# Editing a helical minibinder against a bacterial DUF2188 protein

An aspartate sits in the middle of this binding site, on a helix where two more aspartates join it to form an acidic patch. A stretch of nonpolar and aromatic side chains lies to one side, and a strand bearing charged and polar ones runs nearby. The target is a bacterial DUF2188 domain-containing protein, and the binder is a 94-residue minibinder. Every structure and every effect on binding described here is a computed prediction, not a measurement.

Target sequence: MQRMKTKYVHEGNYVAEVRVTLLEDETAWSPYLSIEDANRLDDVRDALRQGNLEAAARYGRIYELRPVAHQ

Starting binder: SSIKESIAFLKRMRTLLRELRSRLRNEPQPVFLDDARERVKDIMPLVGQIRASARAEPGVSPADLAEVERLTDELFDLMRELLALIAEAERAAQ

Predicted starting complex, target first:
């Protein structure tokens, strides 16, 4: 069976919101990512680490983290 | 996906997790620890499923099956080591 899940990838000052599909078959007792989705998560991590927000945004919504604490 | 695709993925993951291990040893920042733990949790079931599927697949060459088993054994050991490094870094941050 399949179930949609939202993964949040945090690298530096950015968080990517990426939708993935969790797979489960009758012999598995734990959901797992497809190879394609696992590669997509790693690709977005690489893009964020390189500061390439345009590339990262192809995989999902990108948030920039800013401190909210009083300075 | 084919056994060849699985082997390529396992090799890529070995490279990426070795890089993660290096970063954990050199730069254990708190937010990085959370991402590293989530990364291991995402990958571990998939590595297990690849191994199970290769063992169950009819017609898989003995060489390819041996490669999958070697890579998955190495990855499980690496992930276990990563979880230990993450836990140690979390304790040090308390």
């Amino acid at each position: 069976m399949q179930r949609m899940k939202t993964k949040y990838v945090h690298e530096g000052n950015y968080v990517a919101e990426v939708r993935v599909t969790l797979l489960e078959d009758e012999t598995a007792w734990s959901p797992y990512l497809s190879i394609e989705d696992a590669n997509r998560l790693d690709d977005v991590r690489d893009a964020l680490r390189q500061g390439n927000l345009e590339a990262a945004a192809r995989y999902g919504r990108i948030y920039e983290l800013r401190p909210v604490a009083h300075q | 996906s084919s056994i060849k695709e699985s082997i390529a993925f396992l090799k890529r993951m070995r490279t990426l997790l070795r890089e993660l291990r290096s970063r954990l040893r050199n730069e254990p920042q708190p937010v990085f620890l959370d991402d590293a733990r989530e990364r291991v949790k995402d990958i571990m079931p998939l590595v297990g499923q690849i191994r199970a599927s290769a063992r169950a697949e009819p017609g898989v060459s003995p060489a390819d099956l041996a490669e999958v088993e070697r890579l998955t054994d190495e990855l499980f050991d690496l992930m276990r080591e990563l979880l230990a490094l993450i836990a140690e870094a979390e304790r040090a941050a308390q």

The central aspartate is target D42, and the binder meets it with two helices. On helix 1, L16 lies against it, R12 pairs with target D43 and D46, and F9 covers target I35, A38 and N39. On helix 2, R39 pairs with target D42, while E38 and the binder's own D42 pair with target K7. Farther along, binder P45, L46, Q49 and I50 cover target Y32, L33 and I35.

## Step 1: F32N

F32N, in the loop between the binder's first two helices, is predicted to bind far worse. F32 has no steady contact with the target, yet with asparagine there the binder has no reliable placement. The contacts do not explain this, though the ring may help shape the loop. F32 stays.

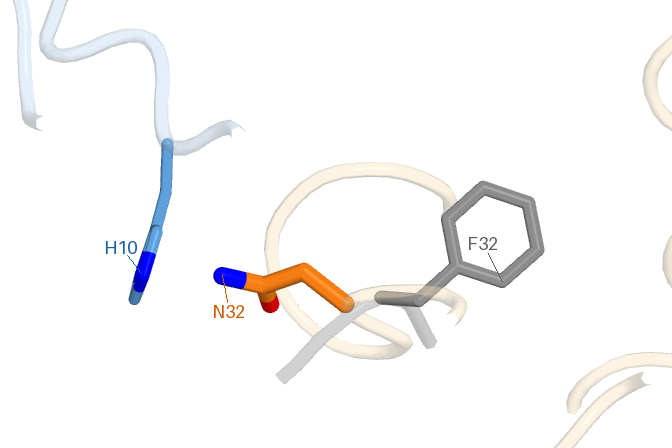
F32N is overlaid on the earlier pose near target H10, with the old side chain gray, the new one orange and target residues blue. These views use one predicted model apiece and draw its polar contacts as dashes; the text goes by what most predictions agree on, which may be fewer bonds.

## Step 2: L16I and R39Q

Together, L16I on helix 1 and R39Q on helix 2 sharply decrease predicted affinity. Both original residues meet target D42, L16 by packing and R39 through a salt bridge, and R39 also lies against target R45. The variant cannot be docked with confidence. Either the reshaped side chain or the lost charge could be responsible, and neither edit is kept.

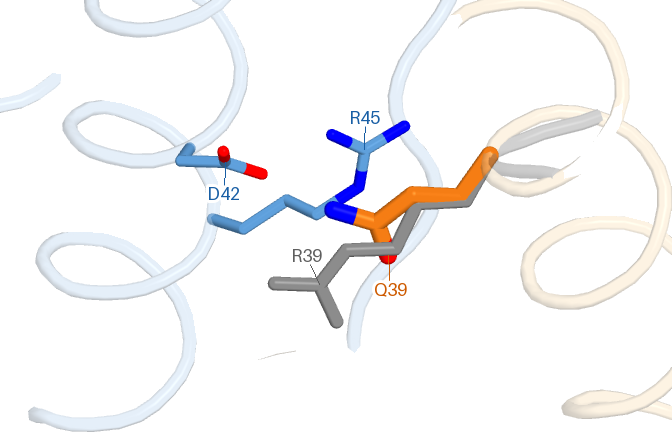
R39Q is superimposed on the earlier pose beside target D42 and R45.

## Step 3: R23Q and V31E

R23Q on helix 1 with V31E in the loop is predicted to weaken binding greatly. Binder R23 pairs with target E11, despite the like charge of target R49 nearby, and binder V31 rests on target H10. The variant's position is uncertain, but removing a positive charge and adding a negative one may suit the surroundings of target E11 poorly. Both edits are dropped.

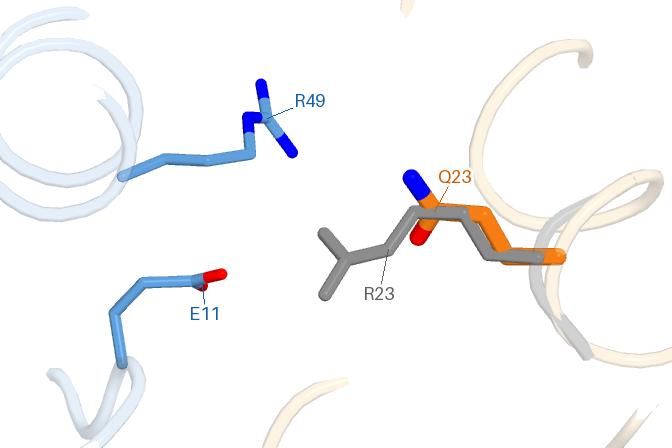
R23Q is laid onto the earlier pose with target E11 and R49.

## Step 4: R12K

Predicted affinity falls steeply with R12K on helix 1. The arginine hydrogen-bonds to target N39 and forms salt bridges with target D43 and D46, whereas the lysine variant finds no convincing pose. Since the charge is unchanged, the likely difference is arginine's broad guanidinium group, which can engage several partners at once. R12 stays.

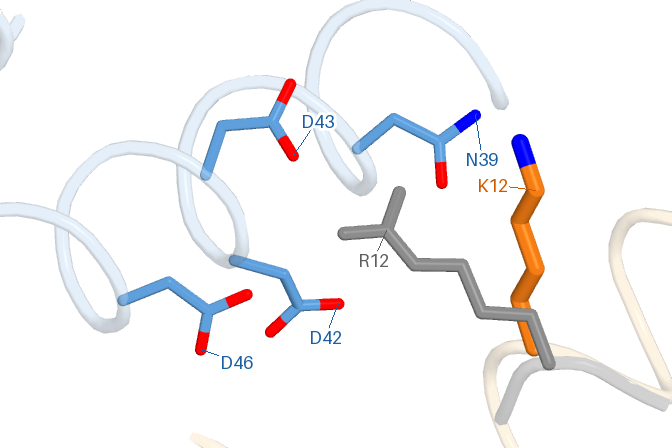
R12K is overlaid on the earlier pose among target N39, D42, D43 and D46.

## Step 5: F9V and R39D

A variant with F9V on helix 1 and R39D on helix 2 is predicted to bind much worse. It yields no trustworthy complex, so the reasons are inferred. Valine would cover less of target I35, A38 and N39 than phenylalanine does, and aspartate would put a like charge where R39 paired with target D42. The effects cannot be separated, and the starting binder remains the best design so far.

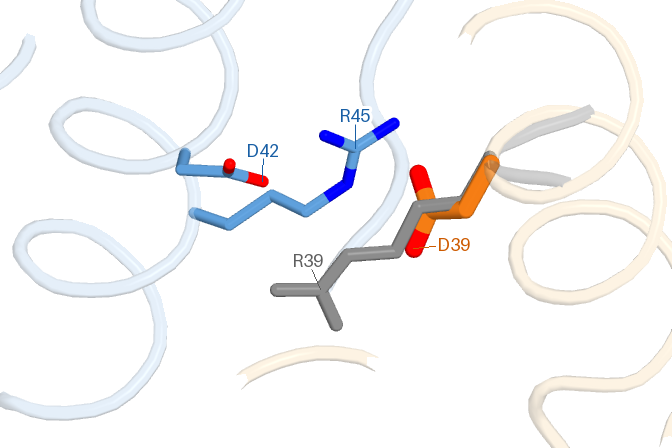
R39D is placed on the earlier pose next to target D42 and R45.

## Step 6: Q49A

Q49A on helix 2 leaves predicted affinity about the same. Glutamine lies against target Y32, and alanine still does, which suggests that the amide end contributes little. The edit is not carried forward.

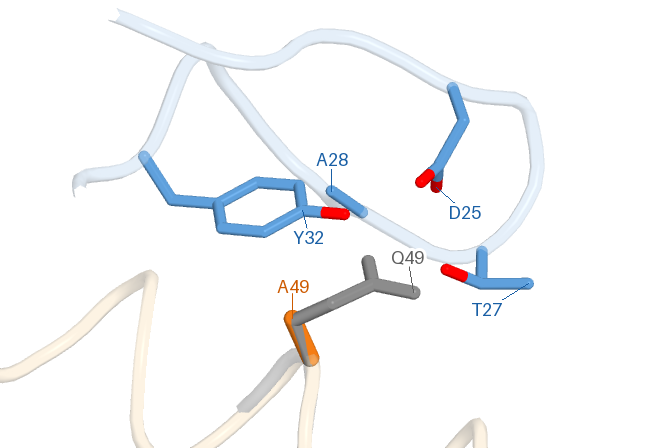
Q49A is shown with target D25, T27, A28 and Y32.

## Step 7: L16R

L16R on helix 1 is predicted to strengthen binding. Leucine only packs against target D42, while arginine keeps that contact and adds salt bridges to target D42 and D46. Its long aliphatic stem seems to stand in for leucine as its charged tip complements the acidic patch. Elsewhere, binder D35 gains a hydrogen bond to the backbone of target H10. This becomes the best design so far.

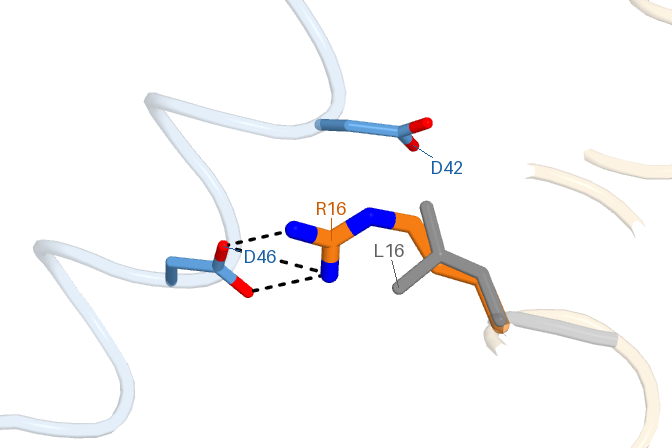
L16R is shown beside target D42 and D46.

## Step 8: R16Y and R39D

Combining R16Y with R39D is predicted to weaken binding severely. Both binder arginines pair with target D42, and R16 also reaches target D46. With a neutral ring and an acid in their places, the binder has no dependable pose, plausibly because it no longer complements the patch's charge. Neither edit is kept.

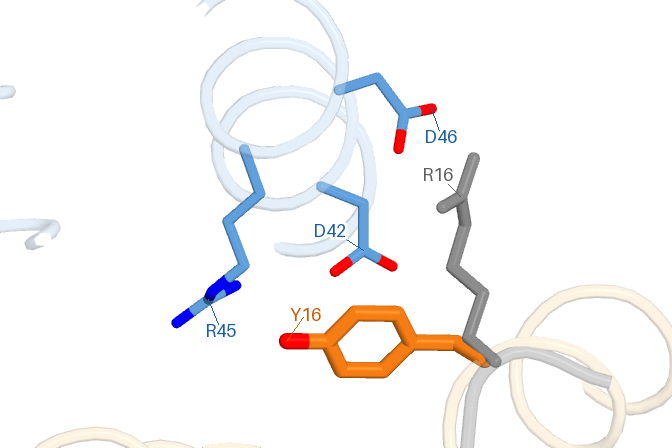
R16Y is superimposed on the earlier pose with target D42, R45 and D46.

## Step 9: R16D and D42I

R16D on helix 1 and D42I on the binder's helix 2 bring a large decrease in predicted affinity. The first puts an acid where arginine paired with target D42 and D46. The second removes a carboxylate that paired with target K7, at a position touching target L33. Either could be costly, and the modelled complex is too uncertain to show new contacts. Both are discarded.

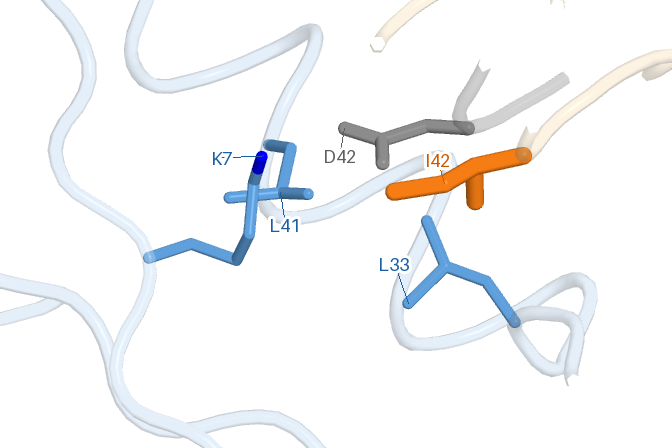
Binder edit D42I is shown with target K7, L33 and L41.

## Step 10: R39P

With R39P on helix 2, predicted affinity is essentially unchanged. Proline still touches target R45 and loses the salt bridge to target D42, but it also removes a positive charge close to target R45 and R49. Binder R12 now pairs with target D42 and packs against it and target N39. Meanwhile, binder D35 loses its hydrogen bond to target H10, and binder D42 leaves target L33. Gains and losses appear to cancel, even though proline usually strains a helix. R39 is retained, but its salt bridge looks dispensable with R16 present.

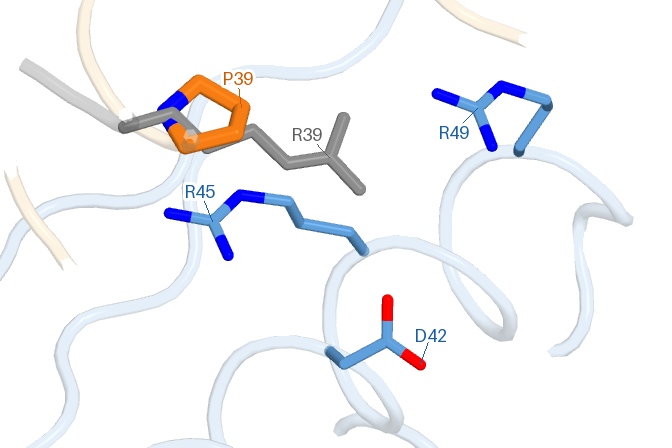
R39P is shown near target D42, R45 and R49.

## Step 11: R16I and F32H

The binder is predicted to bind far worse with R16I on helix 1 and F32H in the loop. Isoleucine touches target D42 but cannot form arginine's salt bridges. Binder F32 only grazes target H10 and G12, and histidine makes no lasting contact. Also lost are the contacts of binder R23 with target E11, binder D35 with the target H10 backbone, and binder P45 with target Y32. The missing charge is the likelier cause, though this pair does not isolate it. Both edits are dropped.

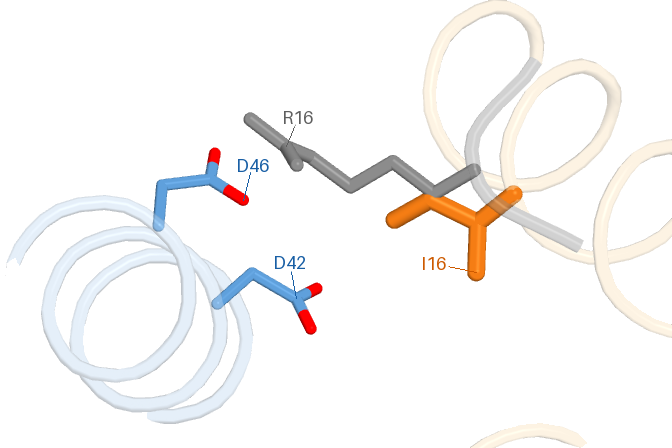
R16I is shown against target D42 and D46.

## Step 12: L46V

Predicted affinity increases with L46V on helix 2. Leucine touches target L33 and I35, whereas valine touches only L33. On helix 1, however, binder R12 gains packing against target N39 and D42 and a salt bridge to the latter. The smaller side chain may let the binder settle more snugly on the acidic helix. V46 joins R16 in the best design so far.

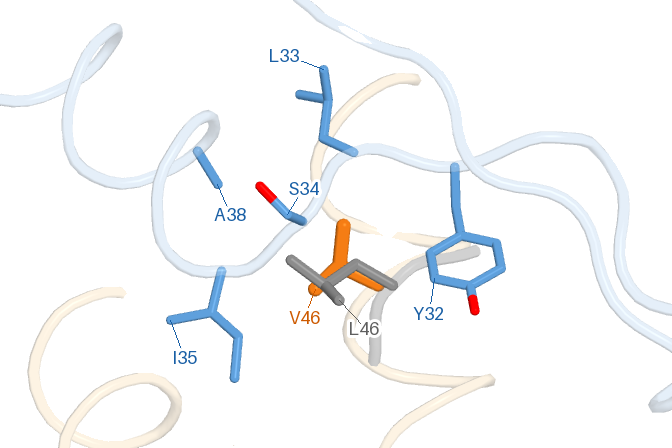
L46V is shown with target Y32, L33, S34, I35 and A38.

## Step 13: R16L

R16L, which restores the starting residue, is predicted to weaken binding greatly. Leucine still lies on target D42, but the salt bridges to target D42 and D46 disappear, as do the contacts that binder R12 has just gained. This single edit shows how much the prediction depends on R16, and suggests that it also helps position R12. The arginine stays.

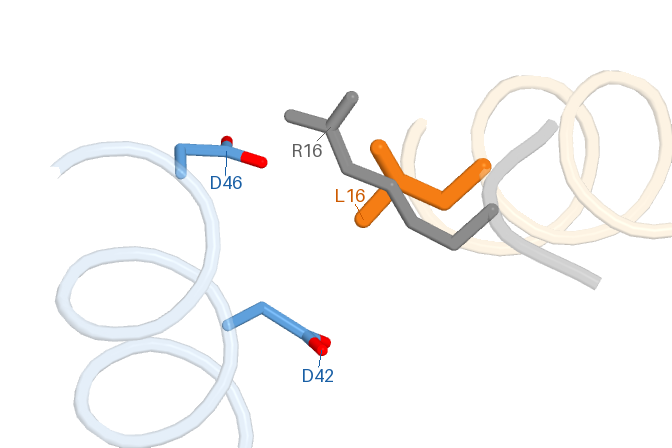
R16L is shown next to target D42 and D46.

## Step 14: P45A and Q49H

With P45A and Q49H, both on helix 2, the design is predicted to bind better. Binder P45 by now only brushes target S30, P31 and Y32, while alanine packs against Y32. Histidine keeps glutamine's contact with that tyrosine and adds a hydrogen bond to target T27. The gain could come from that bond, from better packing, or from a more regular helix without proline. Both edits enter the best design so far.

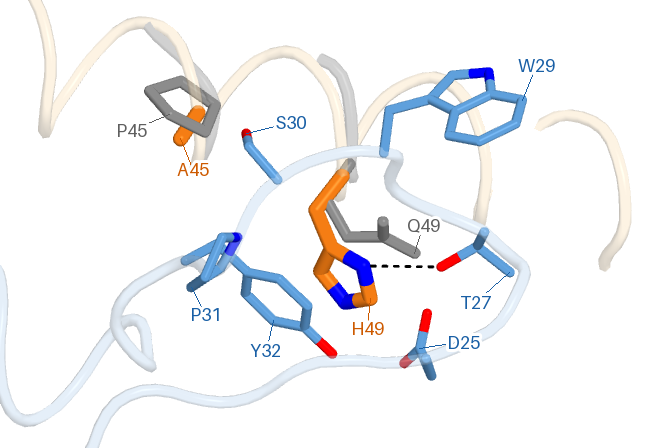
Q49H and P45A are shown with target D25, T27, W29, S30, P31 and Y32.

## Step 15: R16L and F32H

R16L paired with F32H decreases predicted affinity. Binder F32 now rests on target H10 and G12, whereas histidine touches target H10 and E11 and hydrogen-bonds to the G12 backbone. Binder H49 also gains a hydrogen bond to target Y32. Leucine, however, keeps only the packing on target D42, without the salt bridges, and binder R12 and M13 lose contact with that aspartate. The losses at the acidic patch seem to outweigh the new hydrogen bonds, and the pair is not kept.

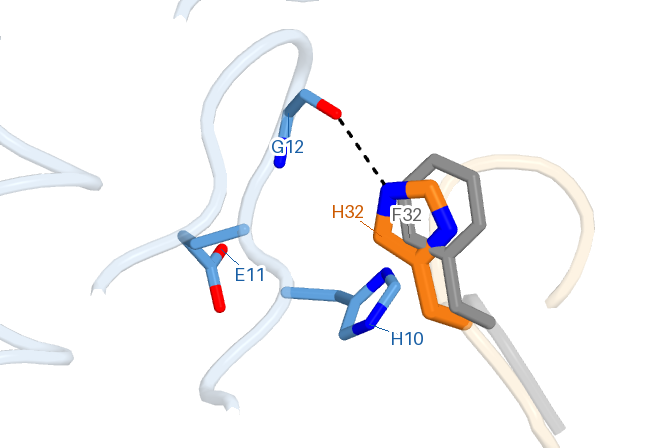
F32H is shown beside target H10, E11 and G12.

## Step 16: F32H

F32H alone makes no appreciable difference to predicted binding. Histidine keeps the contact with target H10 and loses the one with target G12. Either ring apparently serves here, which points to the edits at binder position 16 as the main liability in step 15 and probably step 11. F32 is retained.

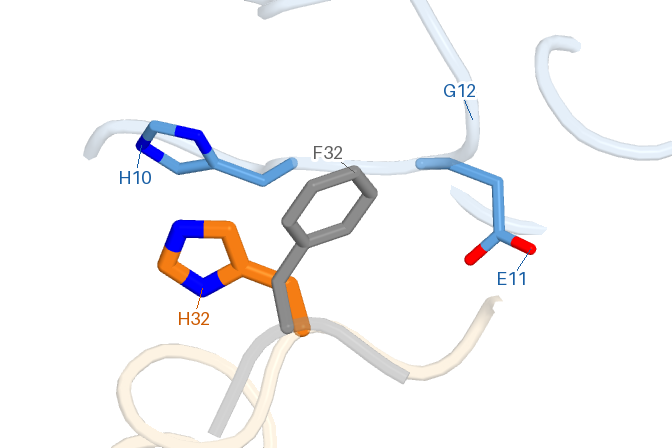
The single edit F32H is shown with target H10, E11 and G12.

## Step 17: R12S and H49W

R12S on helix 1 with H49W on helix 2 is predicted to bind worse. Arginine engages target N39, D42 and D43, while serine has no stable partner, and binder M13 also loses touch with target D42. Tryptophan gives up the hydrogen bond to target T27, but packs against target A28 and Y32 and hydrogen-bonds to the tyrosine. Given step 4, losing R12 is the more plausible cause, although tryptophan's own effect is unknown. Neither edit is kept.

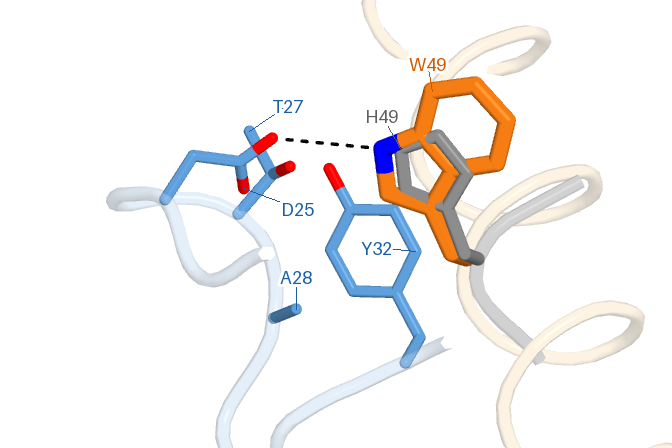
H49W is shown among target D25, T27, A28 and Y32.

## The final design and what the target wants

The best design overall comes from step 14 and carries L16R, P45A, L46V and Q49H. It is predicted to bind far better than the starting binder, and its interface is modelled with confidence.

Final binder: SSIKESIAFLKRMRTRLRELRSRLRNEPQPVFLDDARERVKDIMAVVGHIRASARAEPGVSPADLAEVERLTDELFDLMRELLALIAEAERAAQ

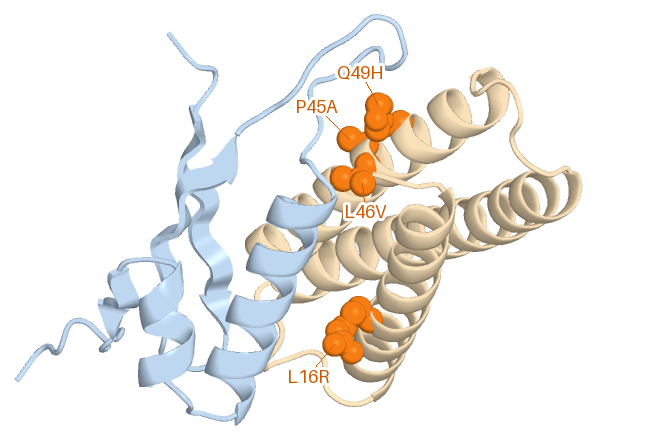
The final complex is shown with the target pale blue, the binder pale orange and the side chains that differ from the start as orange spheres.

Above all, the predictions favor arginines at binder positions 12 and 16, facing target D42, D43 and D46. Lysine does not substitute at 12, nor leucine at 16. The arginine at binder position 39 seems less important once R16 is present, perhaps because it also lies near the target's own arginines.

Along helix 2, the predictions favor a compact valine at 46 against target L33, and the combination of alanine at 45 and histidine at 49 against target Y32, with the histidine also reaching target T27. At binder position 32, beside target H10, they favor an aromatic ring. The final interface also keeps binder F9 and I50 on target I35, and salt bridges from binder R23 to target E11, binder D35 to target R45, and binder E38 and D42 to target K7, though none of these is tested alone.

The predictions argue against giving up either key arginine, even when hydrogen bonds appear elsewhere, and against asparagine at binder position 32. Acids at binder positions 16, 31 and 39 also look unfavorable, although each is tried only alongside another edit.